Client: The target is a bacterial GatB/YqeY domain-containing protein, and the sequence I have may be only one domain of it. The binder is a 64-residue minibinder. How does the starting design sit?
Target sequence: MNLKEKINNDLKEAMKSGDKIRLNTVRSIRALILEFEKSGANKELSPEDEVKLLTSAAKKRKDSIEQFRNAGRMDLVEQEEAELKVLLEYLPKQMTEEEIKTEVQKIIAETGAMGKEDFSKVMPAAMKLLKGKADGNLVRKVVESLLS
Starting binder sequence: MSKEEYRKLARRIARGYMRELRSAPPAMRRYIVFEASDEFYERAGNPEELEPEEDLIIFLLDLV

Consultant: Its second and third helices, and the loop between them, lie against helices of the target. On the binder's helix 2, Ala27, Met28 and Tyr31 cover the target's Phe68, and Arg30 pairs with the acids Glu80 and Glu83. Phe34 rests on Asn24, Arg27 and Ser28, while Asp38 pairs with Arg27. In the loop, Leu50 touches Asn8, Leu11 and Lys12. On helix 3, Glu53 and Glu54 face target arginines, Ile57 meets Ala31, and Asp62 pairs with Lys38. All these structures and rankings are computed, and no experiment stands behind them.

Client: Take R30Y/Y31R first. Binder Arg30 has salt bridges to target Glu80 and Glu83, though it sits near the like-charged Arg61. Tyr31 lies on Phe68 and Gln79 and hydrogen-bonds to Glu80. Would the pair be a gain or a loss for binding?

Consultant: A loss, by the prediction, so the starting design stays the baseline. Arg31 now makes the salt bridges to Glu80 and Glu83, but Tyr30 only grazes Ala31, Leu32 and Glu35. The likely cost is the aromatic contact with Phe68, though the two mutations can't be separated here.

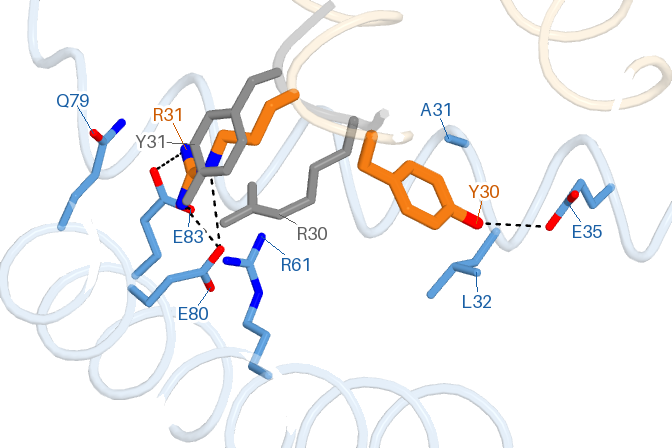
Close-up of R30Y/Y31R, with the old side chains gray, the new ones orange and the target's Ala31, Leu32, Glu35, Arg61, Gln79, Glu80 and Glu83 blue. Dashes in these pictures mark polar contacts in a single prediction; the text goes by what most predictions agree on, which may be fewer bonds.

Client: Next is E49D, in the loop before helix 3. Glu49 has no steady contact with the target. Is this variant a stronger binder than the baseline?

Consultant: No, it is predicted to be weaker, and the baseline is unchanged. Asp49 has no steady contact either, so the contacts don't explain the drop.

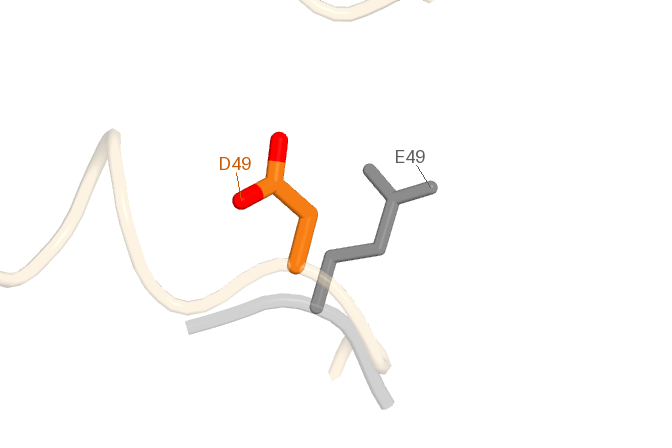
Close-up of E49D in the binder's loop, with no target residue close enough to be drawn.

Client: Now F34Y, in the middle of helix 2. Phe34 rests on target Asn24, Arg27 and Ser28. Would the complex be more or less stable?

Consultant: More stable, and by a large predicted margin; F34Y is carried into the baseline. Tyr34's side chain hydrogen-bonds to the backbone of Asn24 and to Glu83, while still lying against Asn24 and Ser28. Binder Arg30 also gains contact with Ser28 and Arg61. The added hydroxyl probably matters, since it gives an aromatic ring a polar group in a polar part of the site.

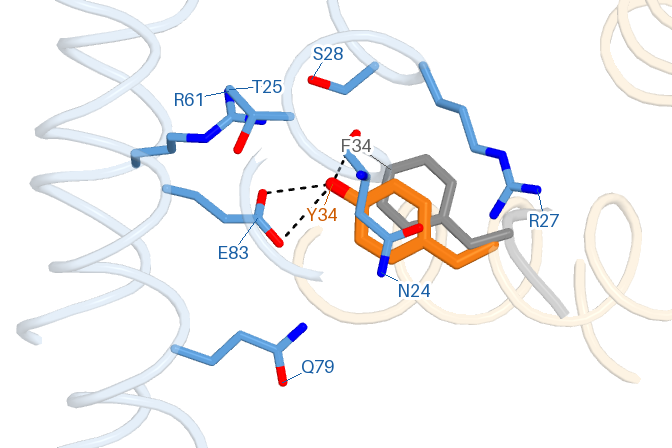
Close-up of F34Y with the target's Asn24, Thr25, Arg27, Ser28, Arg61, Gln79 and Glu83.

Client: What about R30Y alone? In the new baseline, Arg30 bridges to target Glu80 and Glu83 and touches Ser28 and Arg61. Would the variant hurt the binder's grip?

Consultant: Yes, it is predicted to weaken binding severely, so Arg30 stays. The model finds no dependable placement for this variant, so its new contacts can't be read. Tyrosine has no positive charge to offer the two glutamates, which is the likeliest problem.

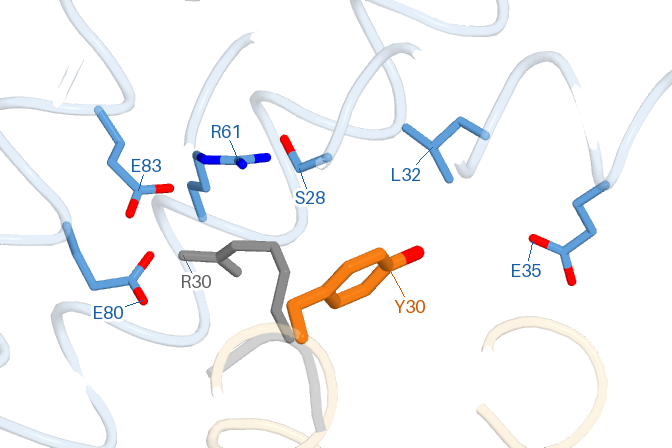
Close-up of R30Y, laid onto the earlier design's pose, with the target's Ser28, Leu32, Glu35, Arg61, Glu80 and Glu83.

Client: Consider Y34F/L61Q. Tyr34 has the hydrogen bonds to Asn24 and Glu83, and Leu61, on helix 3, lies against target Glu35. If the binder carried both, would binding get stronger?

Consultant: No, it is expected to weaken greatly, and neither mutation is kept. Phe34 touches Asn24, Arg27 and Ser28, and its backbone hydrogen-bonds to Arg27, but the side-chain hydrogen bonds are gone. Gln61 gains one to the backbone of Ala31. Binder Tyr31 also loses Phe68. Losing the hydroxyl at 34 probably contributes, but the share due to L61Q is unknown.

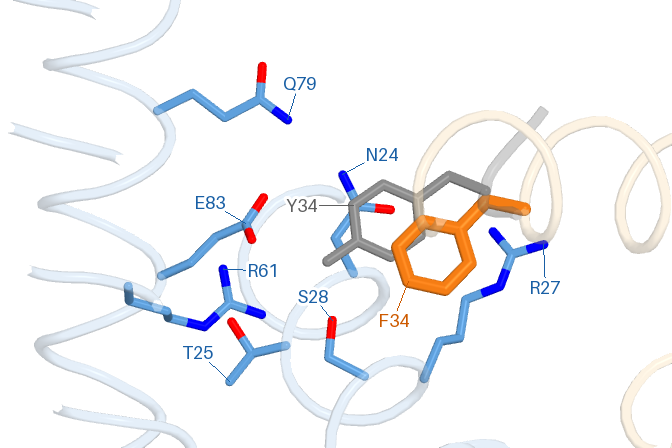
Close-up of the Y34F part of Y34F/L61Q with the target's Asn24, Thr25, Arg27, Ser28, Arg61, Gln79 and Glu83.

Client: Then Y31H. Tyr31 covers target Phe68, Leu76, Gln79 and Glu80, and hydrogen-bonds to Glu80. A gain or a loss?

Consultant: A large predicted loss, so Tyr31 remains. His31 keeps the hydrogen bond to Glu80 and the contact with Gln79, but no longer reaches Phe68 or Leu76. The smaller, more polar ring probably covers that greasy patch poorly.

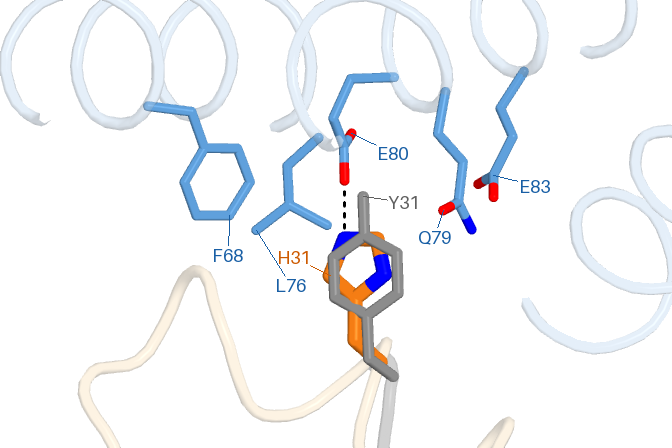
Close-up of Y31H with the target's Phe68, Leu76, Gln79, Glu80 and Glu83.

Client: Back to the loop, with L50P. Leu50 touches target Asn8, Leu11, Lys12 and Arg30, and its backbone hydrogen-bonds to Arg30. Is this variant stronger than the baseline?

Consultant: Yes, it is predicted to be stronger, and L50P joins the baseline. Pro50 keeps the backbone hydrogen bond to target Arg30 but touches only Leu11. Nearby, Glu49 gains a salt bridge to Lys12, while Glu54 loses its own to Arg30. Proline's rigidity may suit this loop, though the contacts alone don't settle it.

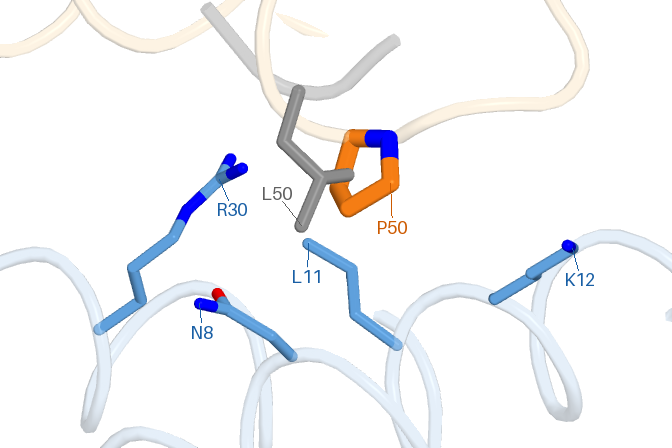
Close-up of L50P with the target's Asn8, Leu11, Lys12 and Arg30.

Client: Next, Y34L/E54P. Tyr34 is as before, and Glu54, on helix 3, rests against target Leu34. More or less stable?

Consultant: Much less stable, by the prediction, and the baseline stands. The model gives no trustworthy placement, so there are no new contacts to interpret. Leucine can't replace the tyrosine's hydrogen bonds, and proline tends to disrupt a helix; which matters more can't be told.

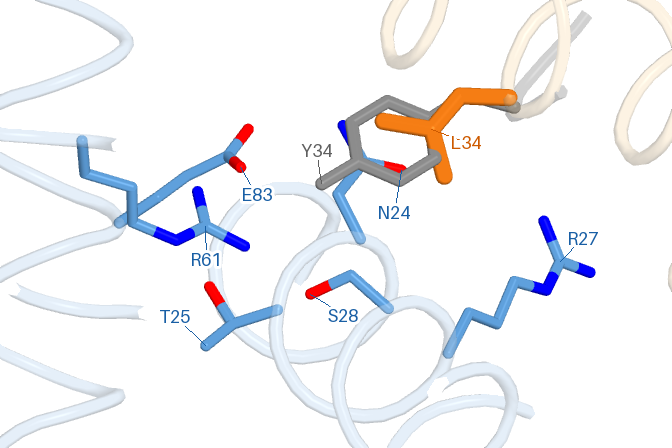
Close-up of the Y34L part of Y34L/E54P with the target's Asn24, Thr25, Arg27, Ser28, Arg61 and Glu83.

Client: Y34M changes that position alone. Tyr34 still holds target Asn24 and Glu83 and lies on Ser28. Would methionine hurt the grip?

Consultant: Yes, binding is predicted to weaken, so Tyr34 stays. Met34 touches only Asn24. Its flexible, nonpolar chain has no hydroxyl to replace the lost hydrogen bonds, which probably explains the result.

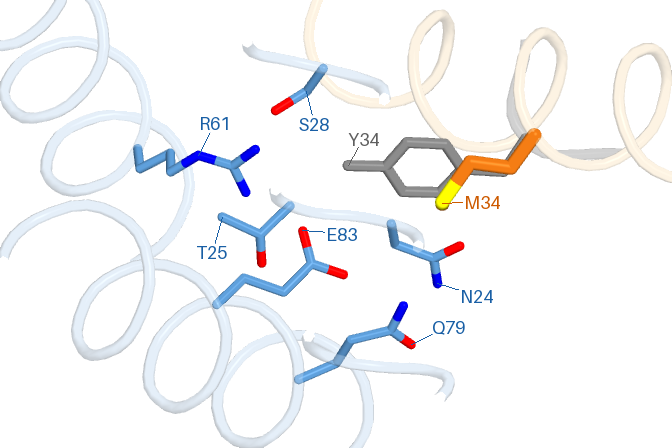
Close-up of Y34M with the target's Asn24, Thr25, Ser28, Arg61, Gln79 and Glu83.

Client: Consider Y34F/E49N. Tyr34 has the contacts just described, and Glu49 now forms a salt bridge with target Lys12. Would binding get stronger?

Consultant: No, the prediction is that it would weaken, and the baseline is unchanged. Phe34 rests on Asn24 and Arg27 without the hydrogen bonds, and Asn49 keeps only a hydrogen bond and contact with Lys12. Glu54 regains a salt bridge to target Arg30, but Glu53 loses one to Arg27. Both positions give up polar or charged pairing, so the loss can't be assigned to either.

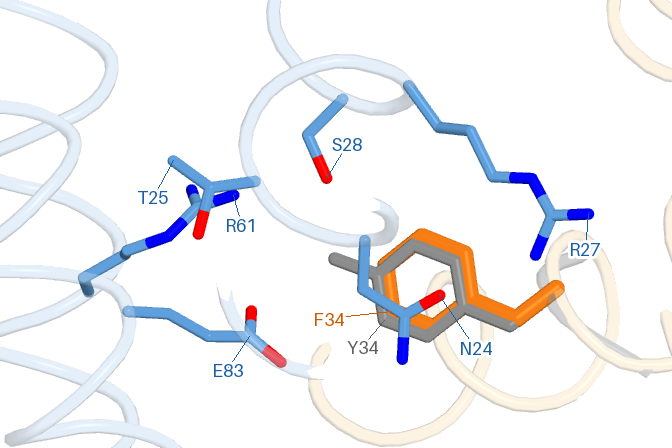
Close-up of the Y34F part of Y34F/E49N with the target's Asn24, Thr25, Arg27, Ser28, Arg61 and Glu83.

Client: Now P50F. Pro50 touches target Leu11, and its backbone hydrogen-bonds to Arg30. A gain or a loss?

Consultant: A large predicted loss; Pro50 stays. Phe50 keeps the backbone hydrogen bond but not the contact with Leu11, and Glu49 loses its salt bridge to Lys12, although Glu54 gains one to target Arg30. The bulky ring probably fits this loop badly.

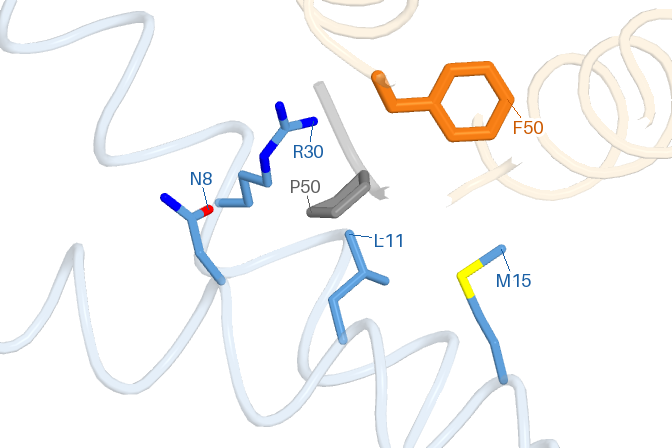
Close-up of P50F with the target's Asn8, Leu11, Met15 and Arg30.

Client: And E49I? Glu49 pairs with target Lys12. Is this variant stronger than the baseline?

Consultant: No, it is predicted to be far weaker, so Glu49 stays. Ile49 makes no steady contact, and Tyr41 also loses its touch on Arg27. An uncharged side chain can't pair with the lysine, which is the likely reason.

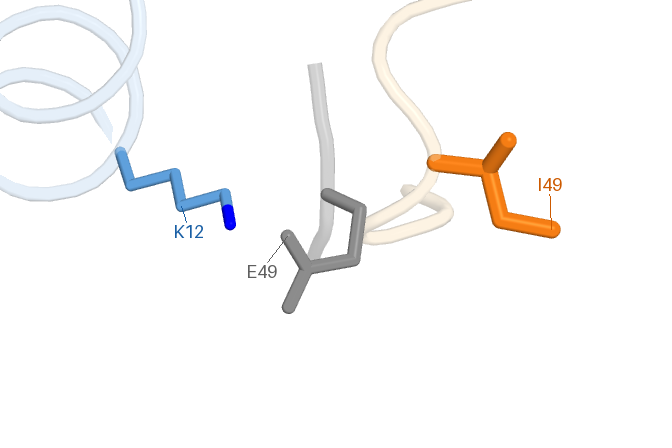
Close-up of E49I with the target's Lys12.

Client: S37D adds a negative charge on helix 2, where Ser37 rests against target Arg27. More or less stable?

Consultant: Less stable, by the prediction, and Ser37 is retained. Asp37 still touches Arg27, but no salt bridge appears. The contacts don't explain why it does worse.

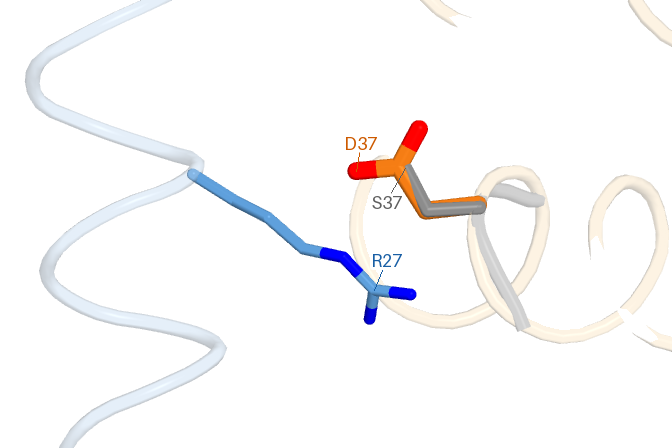
Close-up of S37D with the target's Arg27.

Client: Try R30E/D62E. Arg30 pairs with target Glu80 and Glu83, and Asp62, on helix 3, pairs with Lys38. Would this hurt the grip?

Consultant: Yes, severely, according to the prediction, so neither is kept. Glu30 pairs with Arg61 and hydrogen-bonds to Ser28, but gives up both glutamates. Glu62 still pairs with Lys38. Placing a negative charge near the target's acids is the probable fault, though D62E can't be fully cleared.

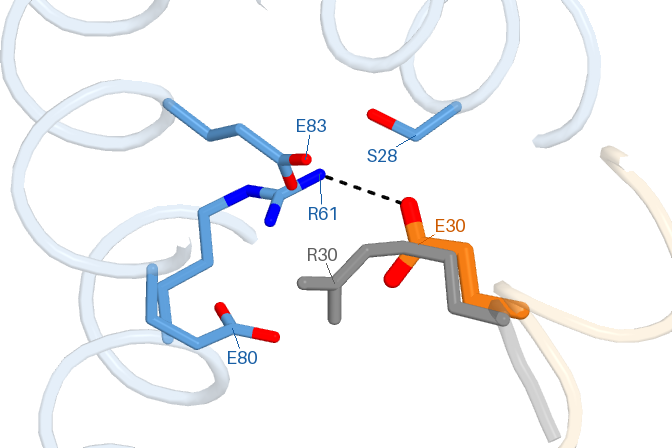
Close-up of the R30E part of R30E/D62E with the target's Ser28, Arg61, Glu80 and Glu83.

Client: Next, Y31N/P50I. Tyr31 covers target Phe68 and Leu76 and hydrogen-bonds to Glu80; Pro50 touches Leu11. Would binding get stronger?

Consultant: No, it is expected to weaken greatly, and the baseline holds. Asn31 has just a hydrogen bond to Gln79, and Ile50 has no steady contact. Glu49 also loses Lys12. Asparagine is too small and polar to replace the aromatic cover, a likely factor, but the two mutations stay entangled.

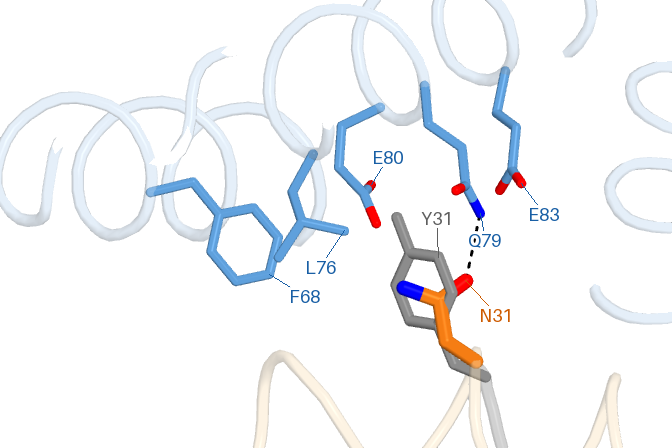
Close-up of the Y31N part of Y31N/P50I with the target's Phe68, Leu76, Gln79, Glu80 and Glu83.

Client: What about E49D/I57V? Glu49 pairs with target Lys12, and Ile57, on helix 3, lies on Ala31 and Leu34. A gain or a loss?

Consultant: A gain, by the prediction, and both mutations enter the baseline. Asp49 keeps the salt bridge to Lys12, and Val57 keeps both of its contacts, while Tyr41 loses Arg27. Little in the contacts explains the improvement. E49D alone did worse in the starting design, where position 49 had no contact with Lys12, so its share here is uncertain.

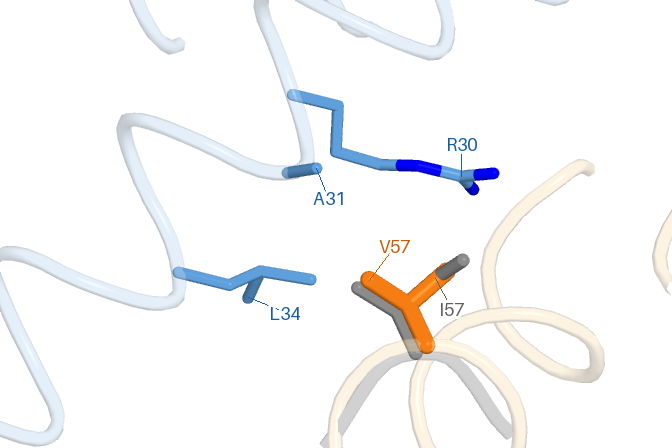
Close-up of the I57V part of E49D/I57V with the target's Arg30, Ala31 and Leu34.

Client: Then Y31M, with Tyr31 still lying on target Phe68, Leu76, Gln79 and Glu80. Is this variant stronger than the baseline?

Consultant: No, it is predicted to be far weaker, so Tyr31 stays. The model doesn't settle on a reliable placement. Methionine is greasy but has neither an aromatic ring nor a hydroxyl for Glu80, which may be why it falls short.

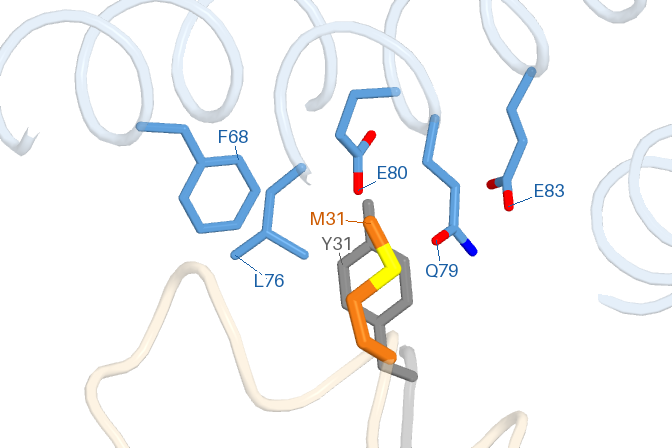
Close-up of Y31M with the target's Phe68, Leu76, Gln79, Glu80 and Glu83.

Client: Which design is best overall?

Consultant: The one carrying F34Y, L50P, E49D and I57V, which is predicted to be far better than the start.
Final binder sequence: MSKEEYRKLARRIARGYMRELRSAPPAMRRYIVYEASDEFYERAGNPEDPEPEEDLVIFLLDLV

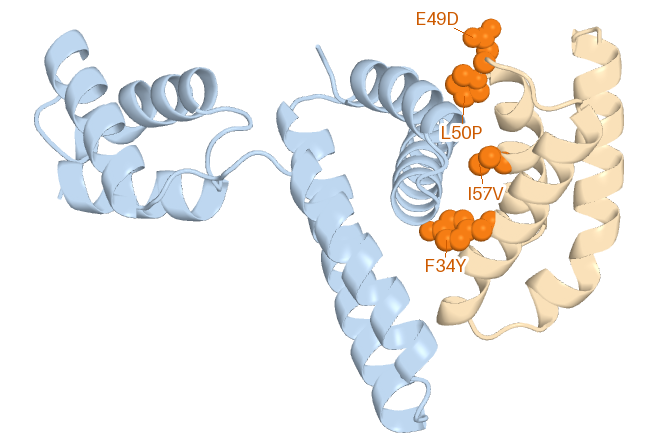
The whole final complex, target pale blue and binder pale orange, with the side chains that differ from the start as orange spheres.

Client: So what does this target want from a binder?

Consultant: The predictions favor a helix 2 that matches a mixed surface. Position 31 needs tyrosine, to cover Phe68 and Leu76 and hydrogen-bond to Glu80; histidine and methionine both fall well short. Position 30 needs a positive charge for Glu80 and Glu83, and tyrosine there does badly. Position 34 favors tyrosine, which combines a ring with hydrogen bonds to Asn24 and Glu83; phenylalanine and methionine lack those bonds.

In the loop, proline is favored at 50 over leucine and phenylalanine. An acid at 49 suits Lys12, and isoleucine does not, but the choice between aspartate and glutamate depends on the surrounding design. Valine at 57 is tested only alongside E49D, so its own value is open. Asp38, Glu53 and Asp62 pair with the target's basic residues and look worth keeping, though no variant tests their removal.

What to avoid is a negative charge facing Glu80 and Glu83, a greasy residue opposite Lys12, and bulk at position 50. An extra acid isn't automatically useful near Arg27 either, as S37D shows.